Engineer: The target is the cyclophilin-like domain-containing protein from Holdemania filiformis: MRIQIESETVTILCELNDSQAAADLVVQLPLTIEVENFSTNEKTFYPPEKLDISDAQLANAEKGTLAYYSPWADVVLFYDHFGQGSQLYELGQVIDGIDEIEALSGTITITVSE

The starting antibody Fv, numbered sequentially along each chain, is: VH: EVQLVQSGAEVKKPGASVKVSCKASGYTFTGGNMYWVRQAPGQGLEWIGEINLYRGKANFNEKFKSRATLTVDTSTSTAYLELSSLRSEDTAVYYCARDRPFDYWGQGTLVTVSS VL: DIQMTQSPSSLSASVGDRVTITCKASQNINYALAWFQQKPGKAPKGLIYSADTLESGVPSRFSGSGSGTDFTLTISSLQPEDFATYYCQQSYRNTITFGQGTKVEIK

Structure prediction before any mutation:
Amino acid sequence: MRIQIESETVTILCELNDSQAAADLVVQLPLTIEVENFSTNEKTFYPPEKLDISDAQLANAEKGTLAYYSPWADVVLFYDHFGQGSQLYELGQVIDGIDEIEALSGTITITVSE
Amino acid sequence: EVQLVQSGAEVKKPGASVKVSCKASGYTFTGGNMYWVRQAPGQGLEWIGEINLYRGKANFNEKFKSRATLTVDTSTSTAYLELSSLRSEDTAVYYCARDRPFDYWGQGTLVTVSS
Amino acid sequence: DIQMTQSPSSLSASVGDRVTITCKASQNINYALAWFQQKPGKAPKGLIYSADTLESGVPSRFSGSGSGTDFTLTISSLQPEDFATYYCQQSYRNTITFGQGTKVEIK
């Protein structure tokens, strides 16, 4: 399953894995929502409903990793290295637009792609 | 086992600086962030800021931004908080914490600012 | 700044009592809410994250609920080791703030 994340100037395409968490994100789409920068390596947004991580794998996050941080219930798009952290679960990977992640800002739209 | 061990208590005069260390073991030091929180005597908890352990970049509570510096030394697996221009209201126990974001806490460092 | 207001500031209770503590956020924080327990002279200990998810090893008598602006920590049957101060903490949108704390004391 592919999703598209867009701002006025940036378009990013992600391939989602087959976890329940990824499926729970897709069921909430389309979304028009705010994206925030966190730290020096993350763009984050808060889906309206929490994602089920019961079958999710811990992420080893690098530039282009799409993950879910269950303690904060936010979806994270990494634009630089993070590595492993407890309760950080992989949702998928960026397959196009990886160098544009850091430029995401403001209101974004998230839709199923294809 | 993850452990965060902080430096010992400090007594400082107003206007001085203090540097508190937080040494991590049992965890990949360069993954995630280190968070700093303080607690004045008889008061609640107050977030100071955080530092990304891989890049060494920090984000701060606006209250502390002009006086606080966060650094890391990956060769010793140690993070540091430096707070300058100390005032008596800076008297507090200073904690480091990491993961989840506060799953693991240091033992605390008492900093006393008195003339 | 997102302000977190806890109620009550303190309470007295007996072993076996049901205890309820509330936390209100000054704006919508989604589910980005954690609960901590702190005993005198000790660092805080995490109980609940994401509003309603128990930390590993936390007894099932603790539960959390809520989303948005109104959150509740419940202890269904208070035990002697539960006399402590409890803090809520929000972590929404690049900020972290704590409630002022609720002290639970022996009646």
């Amino acid at each position: 399953m592919r999703i598209q994340i867009e701002s006025e100037t940036v378009t990013i395409l992600c391939e989602l894995n087959d976890s329940q968490a990824a499926a729970d994100l897709v069921v909430q789409l389309p979304l028009t929502i705010e994206v925030e920068n966190f730290s020096t390596n993350e763009k984050t947004f808060y889906p309206p409903e929490k994602l089920d991580i019961s079958d999710a794998q811990l992420a080893n996050a690098e530039k282009g990793t799409l993950a879910y941080y269950s303690p904060w219930a936010d979806v994270v798009l990494f634009y630089d290295h993070f590595g492993q952290g407890s309760q950080l679960y992989e949702l998928g990977q960026v397959i196009d637009g990886i160098d544009e992640i850091e430029a995401l800002s403001g209101t974004i739209t998230i839709t199923v792609s294809e | 086992e993850v452990q965060l061990v902080q430096s010992g208590a400090e007594v400082k005069k107003p206007g001085a600086s203090v540097k508190v260390s937080c040494k991590a073991s049992g965890y990949t030091f360069t993954g995630g962030n280190m968070y700093w929180v303080r607690q004045a005597p008889g008061q609640g908890l107050e977030w100071i800021g955080e530092i990304n352990l891989y890049r060494g970049k920090a984000n701060f509570n606006e209250k502390f931004k002009s006086r606080a510096t966060l650094t890391v030394d990956t060769s010793t697996s140690t993070a540091y908080l430096e707070l300058s221009s100390l005032r008596s209201e800076d008297t507090a126990v200073y904690y480091c914490a990491r993961d989840r974001p506060f799953d693991y806490w240091g033992q605390g460092t008492l900093v006393t600012v008195s003339s | 700044d997102i302000q977190m207001t806890q109620s009550p500031s303190s309470l007295s209770a007996s072993v076996g009592d049901r205890v309820t503590i509330t936390c209100k956020a000054s704006q919508n924080i989604n589910y980005a809410l954690a609960w901590f327990q702190q005993k005198p002279g000790k660092a805080p200990k995490g109980l609940i994250y994401s509003a309603d998810t128990l930390e590993s090893g936390v007894p099932s008598r603790f539960s959390g609920s809520g989303s948005g602006t109104d959150f509740t920590l419940t202890i269904s049957s208070l035990q002697p080791e539960d006399f402590a101060t409890y803090y809520c903490q929000q972590s929404y949108r690049n900020t972290i703030t704590f409630g002022q704390g609720t002290k639970v004391e022996i009646k």

Analyst: All structures and binding outcomes here are computational predictions that experiments would have to confirm.

Engineer: What happens with heavy-chain G31D/R100K? G31 grazes target F82 and Q84, while the R100 backbone hydrogen-bonds to target Y69.

Analyst: This mutant ranks better and becomes the parent. D31 hydrogen-bonds to target H81 and the Q84 backbone and rests against G83, while K100 lies against Y69. Giving position 31 a polar side chain that reaches this loop may help, though either change could be responsible.

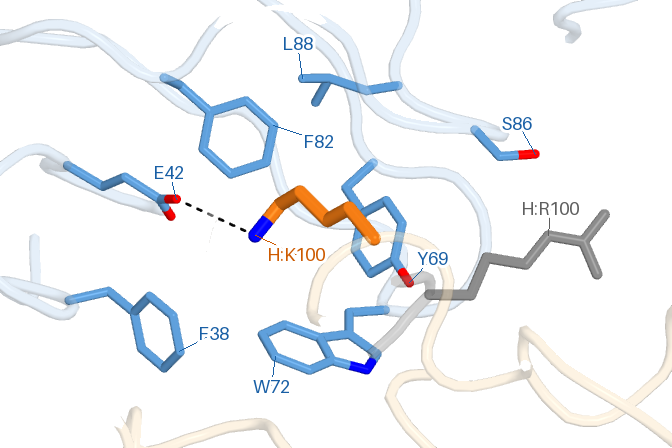
Heavy-chain R100K near target Y69, W72 and F82, with the old side chain gray, the new one orange and target residues blue. The close-ups each come from a single predicted structure, whose polar contacts are dashed; the text counts only contacts that most of the models share.

Engineer: Next is heavy-chain P101L with light-chain N30R/A32R. P101 skims target Y69, N30 contacts target Y46 and the P47 backbone, and A32 sits against target W72.

Analyst: Predicted binding is improved, so all three stay. L101 meets target P71, and R30 lies on Y46. R32 reaches across target F38 and W72, hydrogen-bonds to Y46 and forms a salt bridge with D74. Arginine plausibly suits aromatic rings beside an acid, but the pose also shifts, making credit hard to assign.

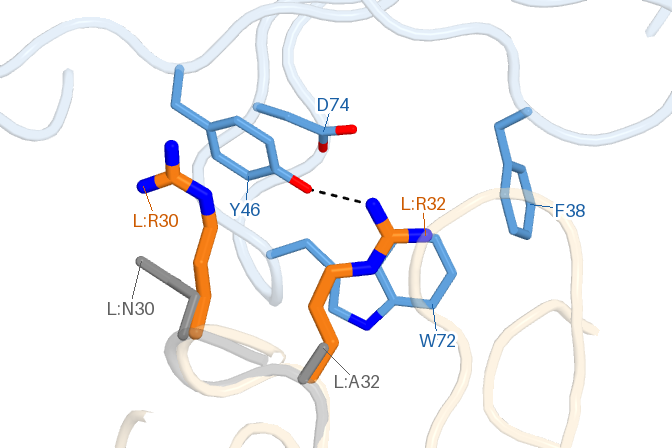
Light-chain N30R/A32R with target F38, Y46, W72 and D74.

Engineer: And heavy-chain N52H? The asparagine hydrogen-bonds to the backbone of target H81.

Analyst: It ranks far worse. H52 keeps that bond and adds contacts with target N41, D80 and H81, although heavy-chain D31 no longer leans on target Q84. The contacts don't explain so large a drop; the ring may be too bulky here.

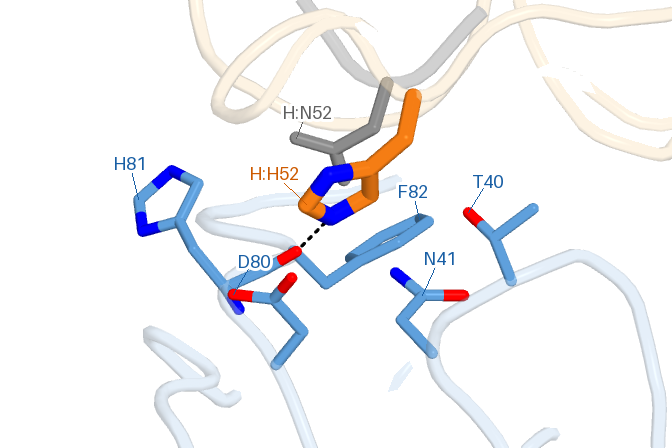
Heavy-chain N52H beside target N41, D80 and H81.

Engineer: Heavy-chain N33 hydrogen-bonds to target S39. How does N33E fare?

Analyst: The mutant is superior by the score and is carried forward. E33 lies against target F82, and heavy-chain N59 now touches S39. The longer side chain's fit may outweigh sitting near target E42, another negative charge.

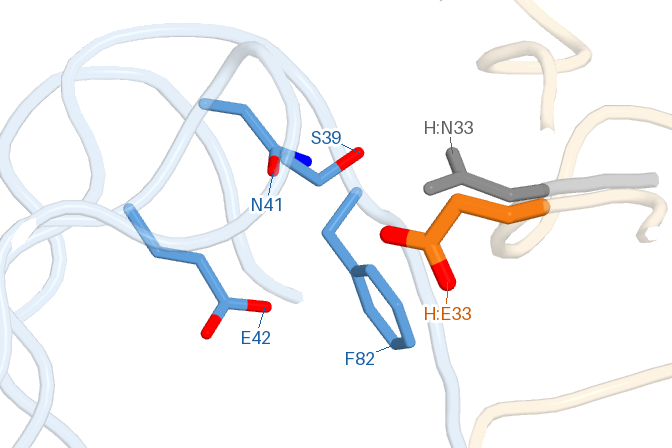
Heavy-chain N33E among target S39, N41, E42 and F82.

Engineer: What about heavy-chain L101Y with light-chain S50D? Both old residues touch target P71, and S50 hydrogen-bonds to its backbone.

Analyst: It is predicted to bind far worse, and no reliable pose emerges, so there are no new contacts to read. A larger ring might crowd P71, or aspartate might repel a backbone carbonyl, but both are guesses.

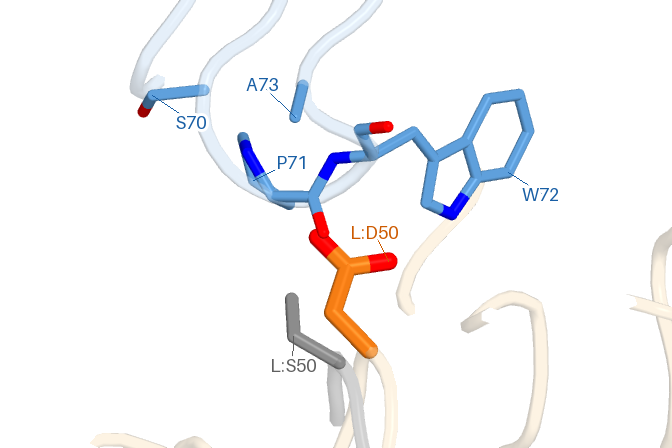
Light-chain S50D overlaid on the parent's pose, near target S70, P71, W72 and A73.

Engineer: Heavy-chain Y54, in CDR-H2, rests against target H81. What does Y54L do?

Analyst: It ranks better and joins the parent. Leucine keeps the contact, and neighboring heavy-chain R55 now also lies against H81. The aromatic ring seems unnecessary, and removing it may let the loop settle closer.

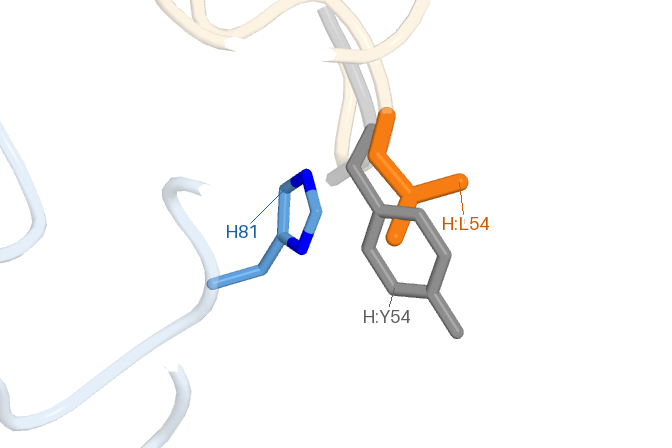
Heavy-chain Y54L next to target H81.

Engineer: Now consider heavy-chain D31P. The aspartate touches target G83 and Q84 and hydrogen-bonds to the Q84 backbone.

Analyst: Predicted binding is sharply reduced. P31 retains only the G83 contact, and heavy-chain T30 loses its backbone bond to target H81. Proline lacks a polar side chain and restricts the backbone, which probably spoils the match between these loops.

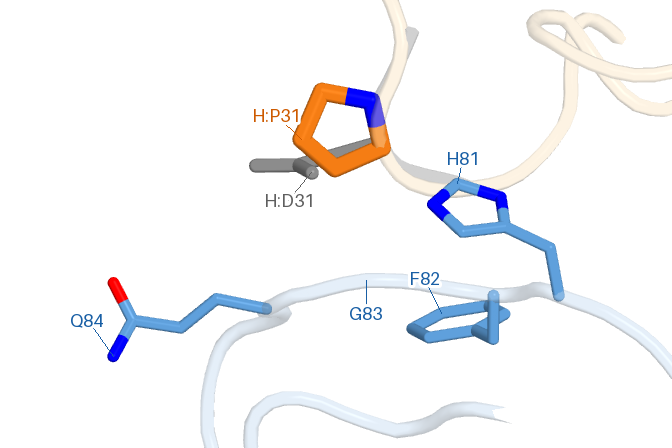
Heavy-chain D31P along target H81, F82, G83 and Q84.

Engineer: Take heavy-chain N52D/R55L with light-chain R32Y/Y49D. On the target, N52 bonds to the H81 backbone, R55 pairs with D80, R32 contacts Y46 and W72, and Y49 touches P71.

Analyst: The combination is far inferior by the score. D52 and L55 contact target H81, Y32 stays on Y46 and W72, and D49 still meets P71. However, the D80 salt bridge and the hydrogen bonds from position 32 to Y46 and from 52 to the H81 backbone disappear. Removing arginines and adding acids may suit this acidic surface poorly.

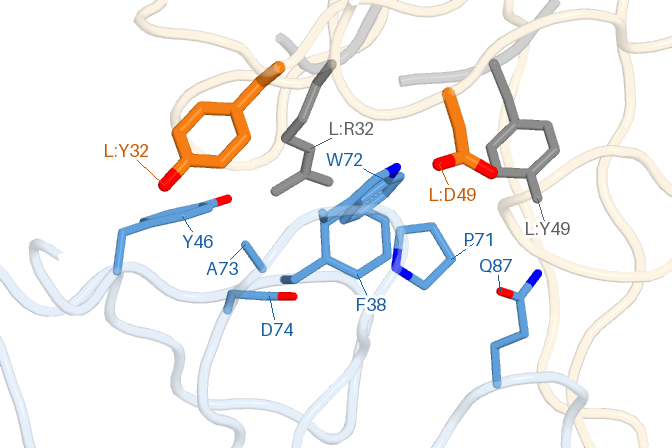
Light-chain R32Y/Y49D with target Y46, P71, W72, D74 and Q87.

Engineer: How about heavy-chain R55E with light-chain Y49L, again replacing the partners of target D80 and P71?

Analyst: This also ranks far worse than the parent. E55 puts a negative charge beside D80, and L49 hardly reaches P71. Repulsion and lost packing are both plausible causes.

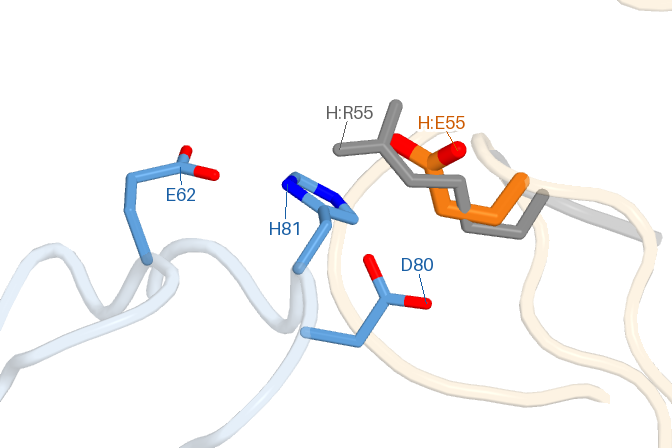
Heavy-chain R55E near target E62, D80 and H81.

Engineer: Next comes heavy-chain Y35F/L54Q/R55Y/K100V. On the target, Y35 brushes F38, L54 touches H81, and R55 pairs with D80. K100 lies among F38, Y69 and W72, with a salt bridge to E42.

Analyst: Predicted binding is greatly reduced. F35 has no stable contact, Q54 hydrogen-bonds to target H81, Y55 bonds to T40, and V100 keeps the aromatic neighbors. Both salt bridges go, as does one between heavy-chain K57 and target D80. The new hydrogen bonds may not make up for those losses.

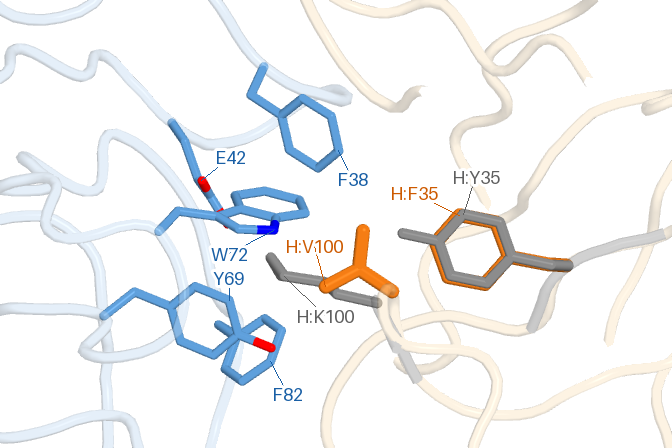
Heavy-chain Y35F/K100V with target F38, E42, Y69, W72 and F82.

Engineer: What of light-chain R32W alone? The arginine lies against target Y46 and W72 and hydrogen-bonds to Y46.

Analyst: The mutant ranks far worse. Tryptophan touches both rings but lacks the hydrogen bond, and light-chain Y92 comes off target Y46. As the Y32 mutant also hinted, aromatic bulk seems a poor substitute for a flexible, positive hydrogen-bond donor.

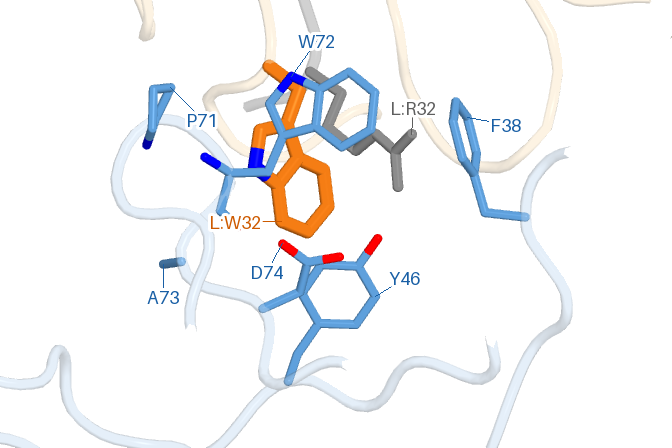
Light-chain R32W among target F38, Y46, W72 and D74.

Engineer: Then heavy-chain R55S/K100Y with light-chain Y31I? R55 and K100 pair with target D80 and E42, while Y31 only grazes target K50 and A73.

Analyst: Predicted binding is essentially unchanged, and the parent stays. S55 scarcely reaches D80. Y100 nestles among target F38, Y69, W72 and F82 and hydrogen-bonds to E42, while I31 meets W72. Neither salt bridge appears indispensable, perhaps because the added packing compensates.

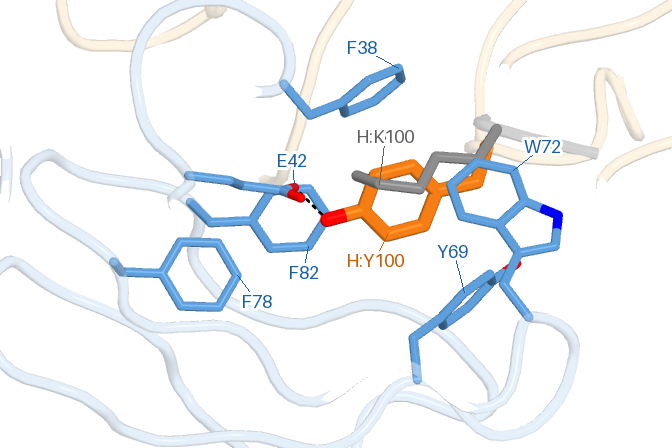
Heavy-chain K100Y with target F38, E42, Y69, W72 and F82.

Engineer: What about heavy-chain G32Y with light-chain Y31P/N94D? G32 shares a backbone hydrogen bond with target F82, Y31 skims target K50 and A73, and N94 contacts target F38 and the S39 backbone.

Analyst: It is predicted to bind worse. D94 preserves the old contacts, and P31 just brushes target P71 and W72. Y32 meets target G85 without the F82 bond, and heavy-chain D31 moves from target G83 and Q84 to G85. Replacing glycine may displace CDR-H1, though that change isn't isolated.

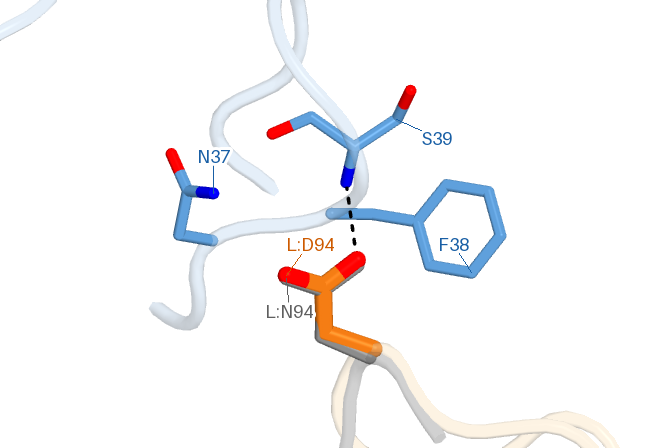
Light-chain N94D beside target N37, F38 and S39.

Engineer: Consider heavy-chain L54E with light-chain Y31I/Y92R/I96Y. On the target, L54 touches H81, Y31 grazes K50 and A73, and Y92 bonds to E36 and rests on Y46. I96 has no lasting contact.

Analyst: This mutant ranks better and becomes the parent. E54 stays against target H81, I31 meets W72, R92 forms a salt bridge with E36, and Y96 reaches F38. Heavy-chain E33 also hydrogen-bonds to target N41 and no longer sits close to E42. Charge pairing and extra aromatic coverage may both contribute.

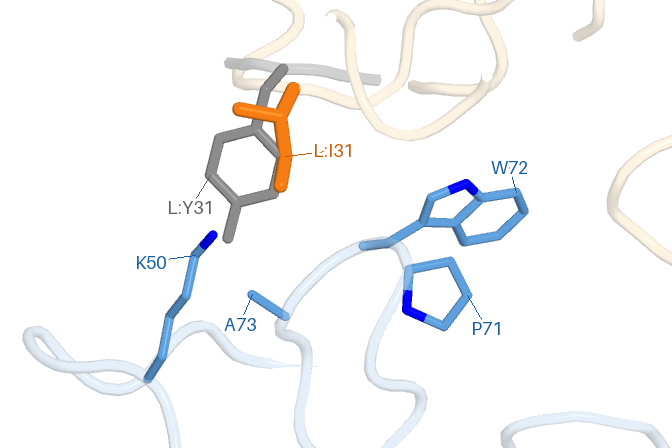
Light-chain Y31I near target K50, P71, W72 and A73.

Engineer: And heavy-chain D31E/L101Y with light-chain I31Q/R92H? On the target, D31 holds G83 and Q84, L101 touches P71, I31 touches W72, and R92 pairs with E36.

Analyst: By the score, it is far inferior. E31 touches target Q84 without the backbone bond, Q31 leaves W72, and H92 trades the salt bridge for contact with Y46. Y101 reaches target Y69 and P71, while heavy-chain D99 loses its bond to target S86. These losses probably add up.

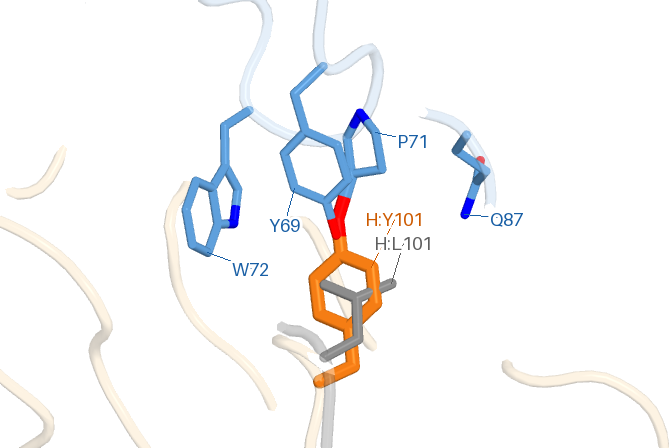
Heavy-chain L101Y with target Y69, P71, W72 and Q87.

Engineer: What happens with heavy-chain L101G and light-chain S50Y? L101 rests on target P71, and S50 hydrogen-bonds to the P71 backbone.

Analyst: It ranks far worse. The G101 backbone bonds to target Y69, and Y50 spreads over K50, P71 and A73. Despite new hydrogen bonds elsewhere, losing both the leucine contact and the serine bond may loosen the fit around P71.

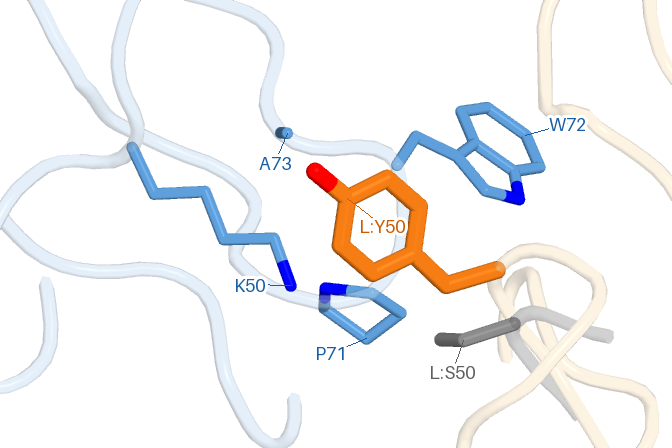
Light-chain S50Y against target K50, P71, W72 and A73.

Engineer: Which design is best overall?

Analyst: The one with heavy-chain G31D/N33E/Y54E/R100K/P101L and light-chain N30R/Y31I/A32R/Y92R/I96Y. It is predicted to bind far better than the start, with a confidently modelled interface: VH: EVQLVQSGAEVKKPGASVKVSCKASGYTFTDGEMYWVRQAPGQGLEWIGEINLERGKANFNEKFKSRATLTVDTSTSTAYLELSSLRSEDTAVYYCARDKLFDYWGQGTLVTVSS VL: DIQMTQSPSSLSASVGDRVTITCKASQNIRIRLAWFQQKPGKAPKGLIYSADTLESGVPSRFSGSGSGTDFTLTISSLQPEDFATYYCQQSRRNTYTFGQGTKVEIK

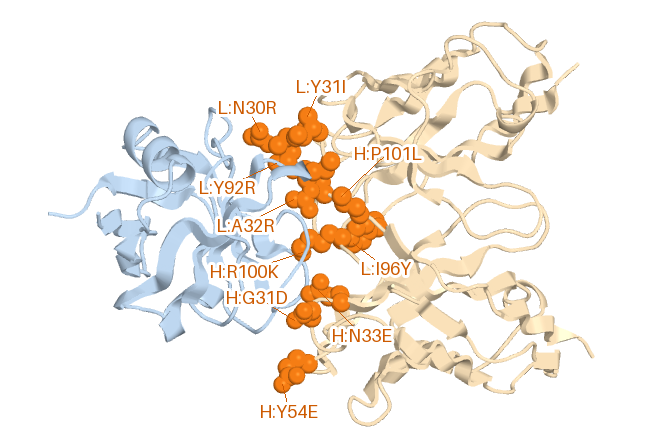
The whole final complex, with the target pale blue, the binder pale orange and side chains that differ from the start as orange spheres.

Engineer: So what does this target want from a binder?

Analyst: The predictions favor covering its aromatic patch of F38, Y46, Y69 and W72 while pairing with nearby acids. Light-chain R32 does both, reaching target D74. Light-chain I31 and Y96 add nonpolar contact, and light-chain R92 and R93 pair with target E36. Heavy-chain K100 and R55 meet target E42 and D80, although a mutant with tyrosine and serine there holds level.

Along target H81 to Q84, they favor compact heavy-chain D31, G32 and N52 for hydrogen bonds to the backbone, with E33 against target F82. Heavy-chain 54 accepts leucine or glutamate. Around target P71, the preferred set is heavy-chain L101 with light-chain Y49 and S50, though these were only changed in combinations.

The clearest things to avoid are proline at heavy-chain 31, histidine at heavy-chain 52 and tryptophan at light-chain 32. With less certainty, the predictions also argue against an acid facing target D80 and bulkier side chains around target P71.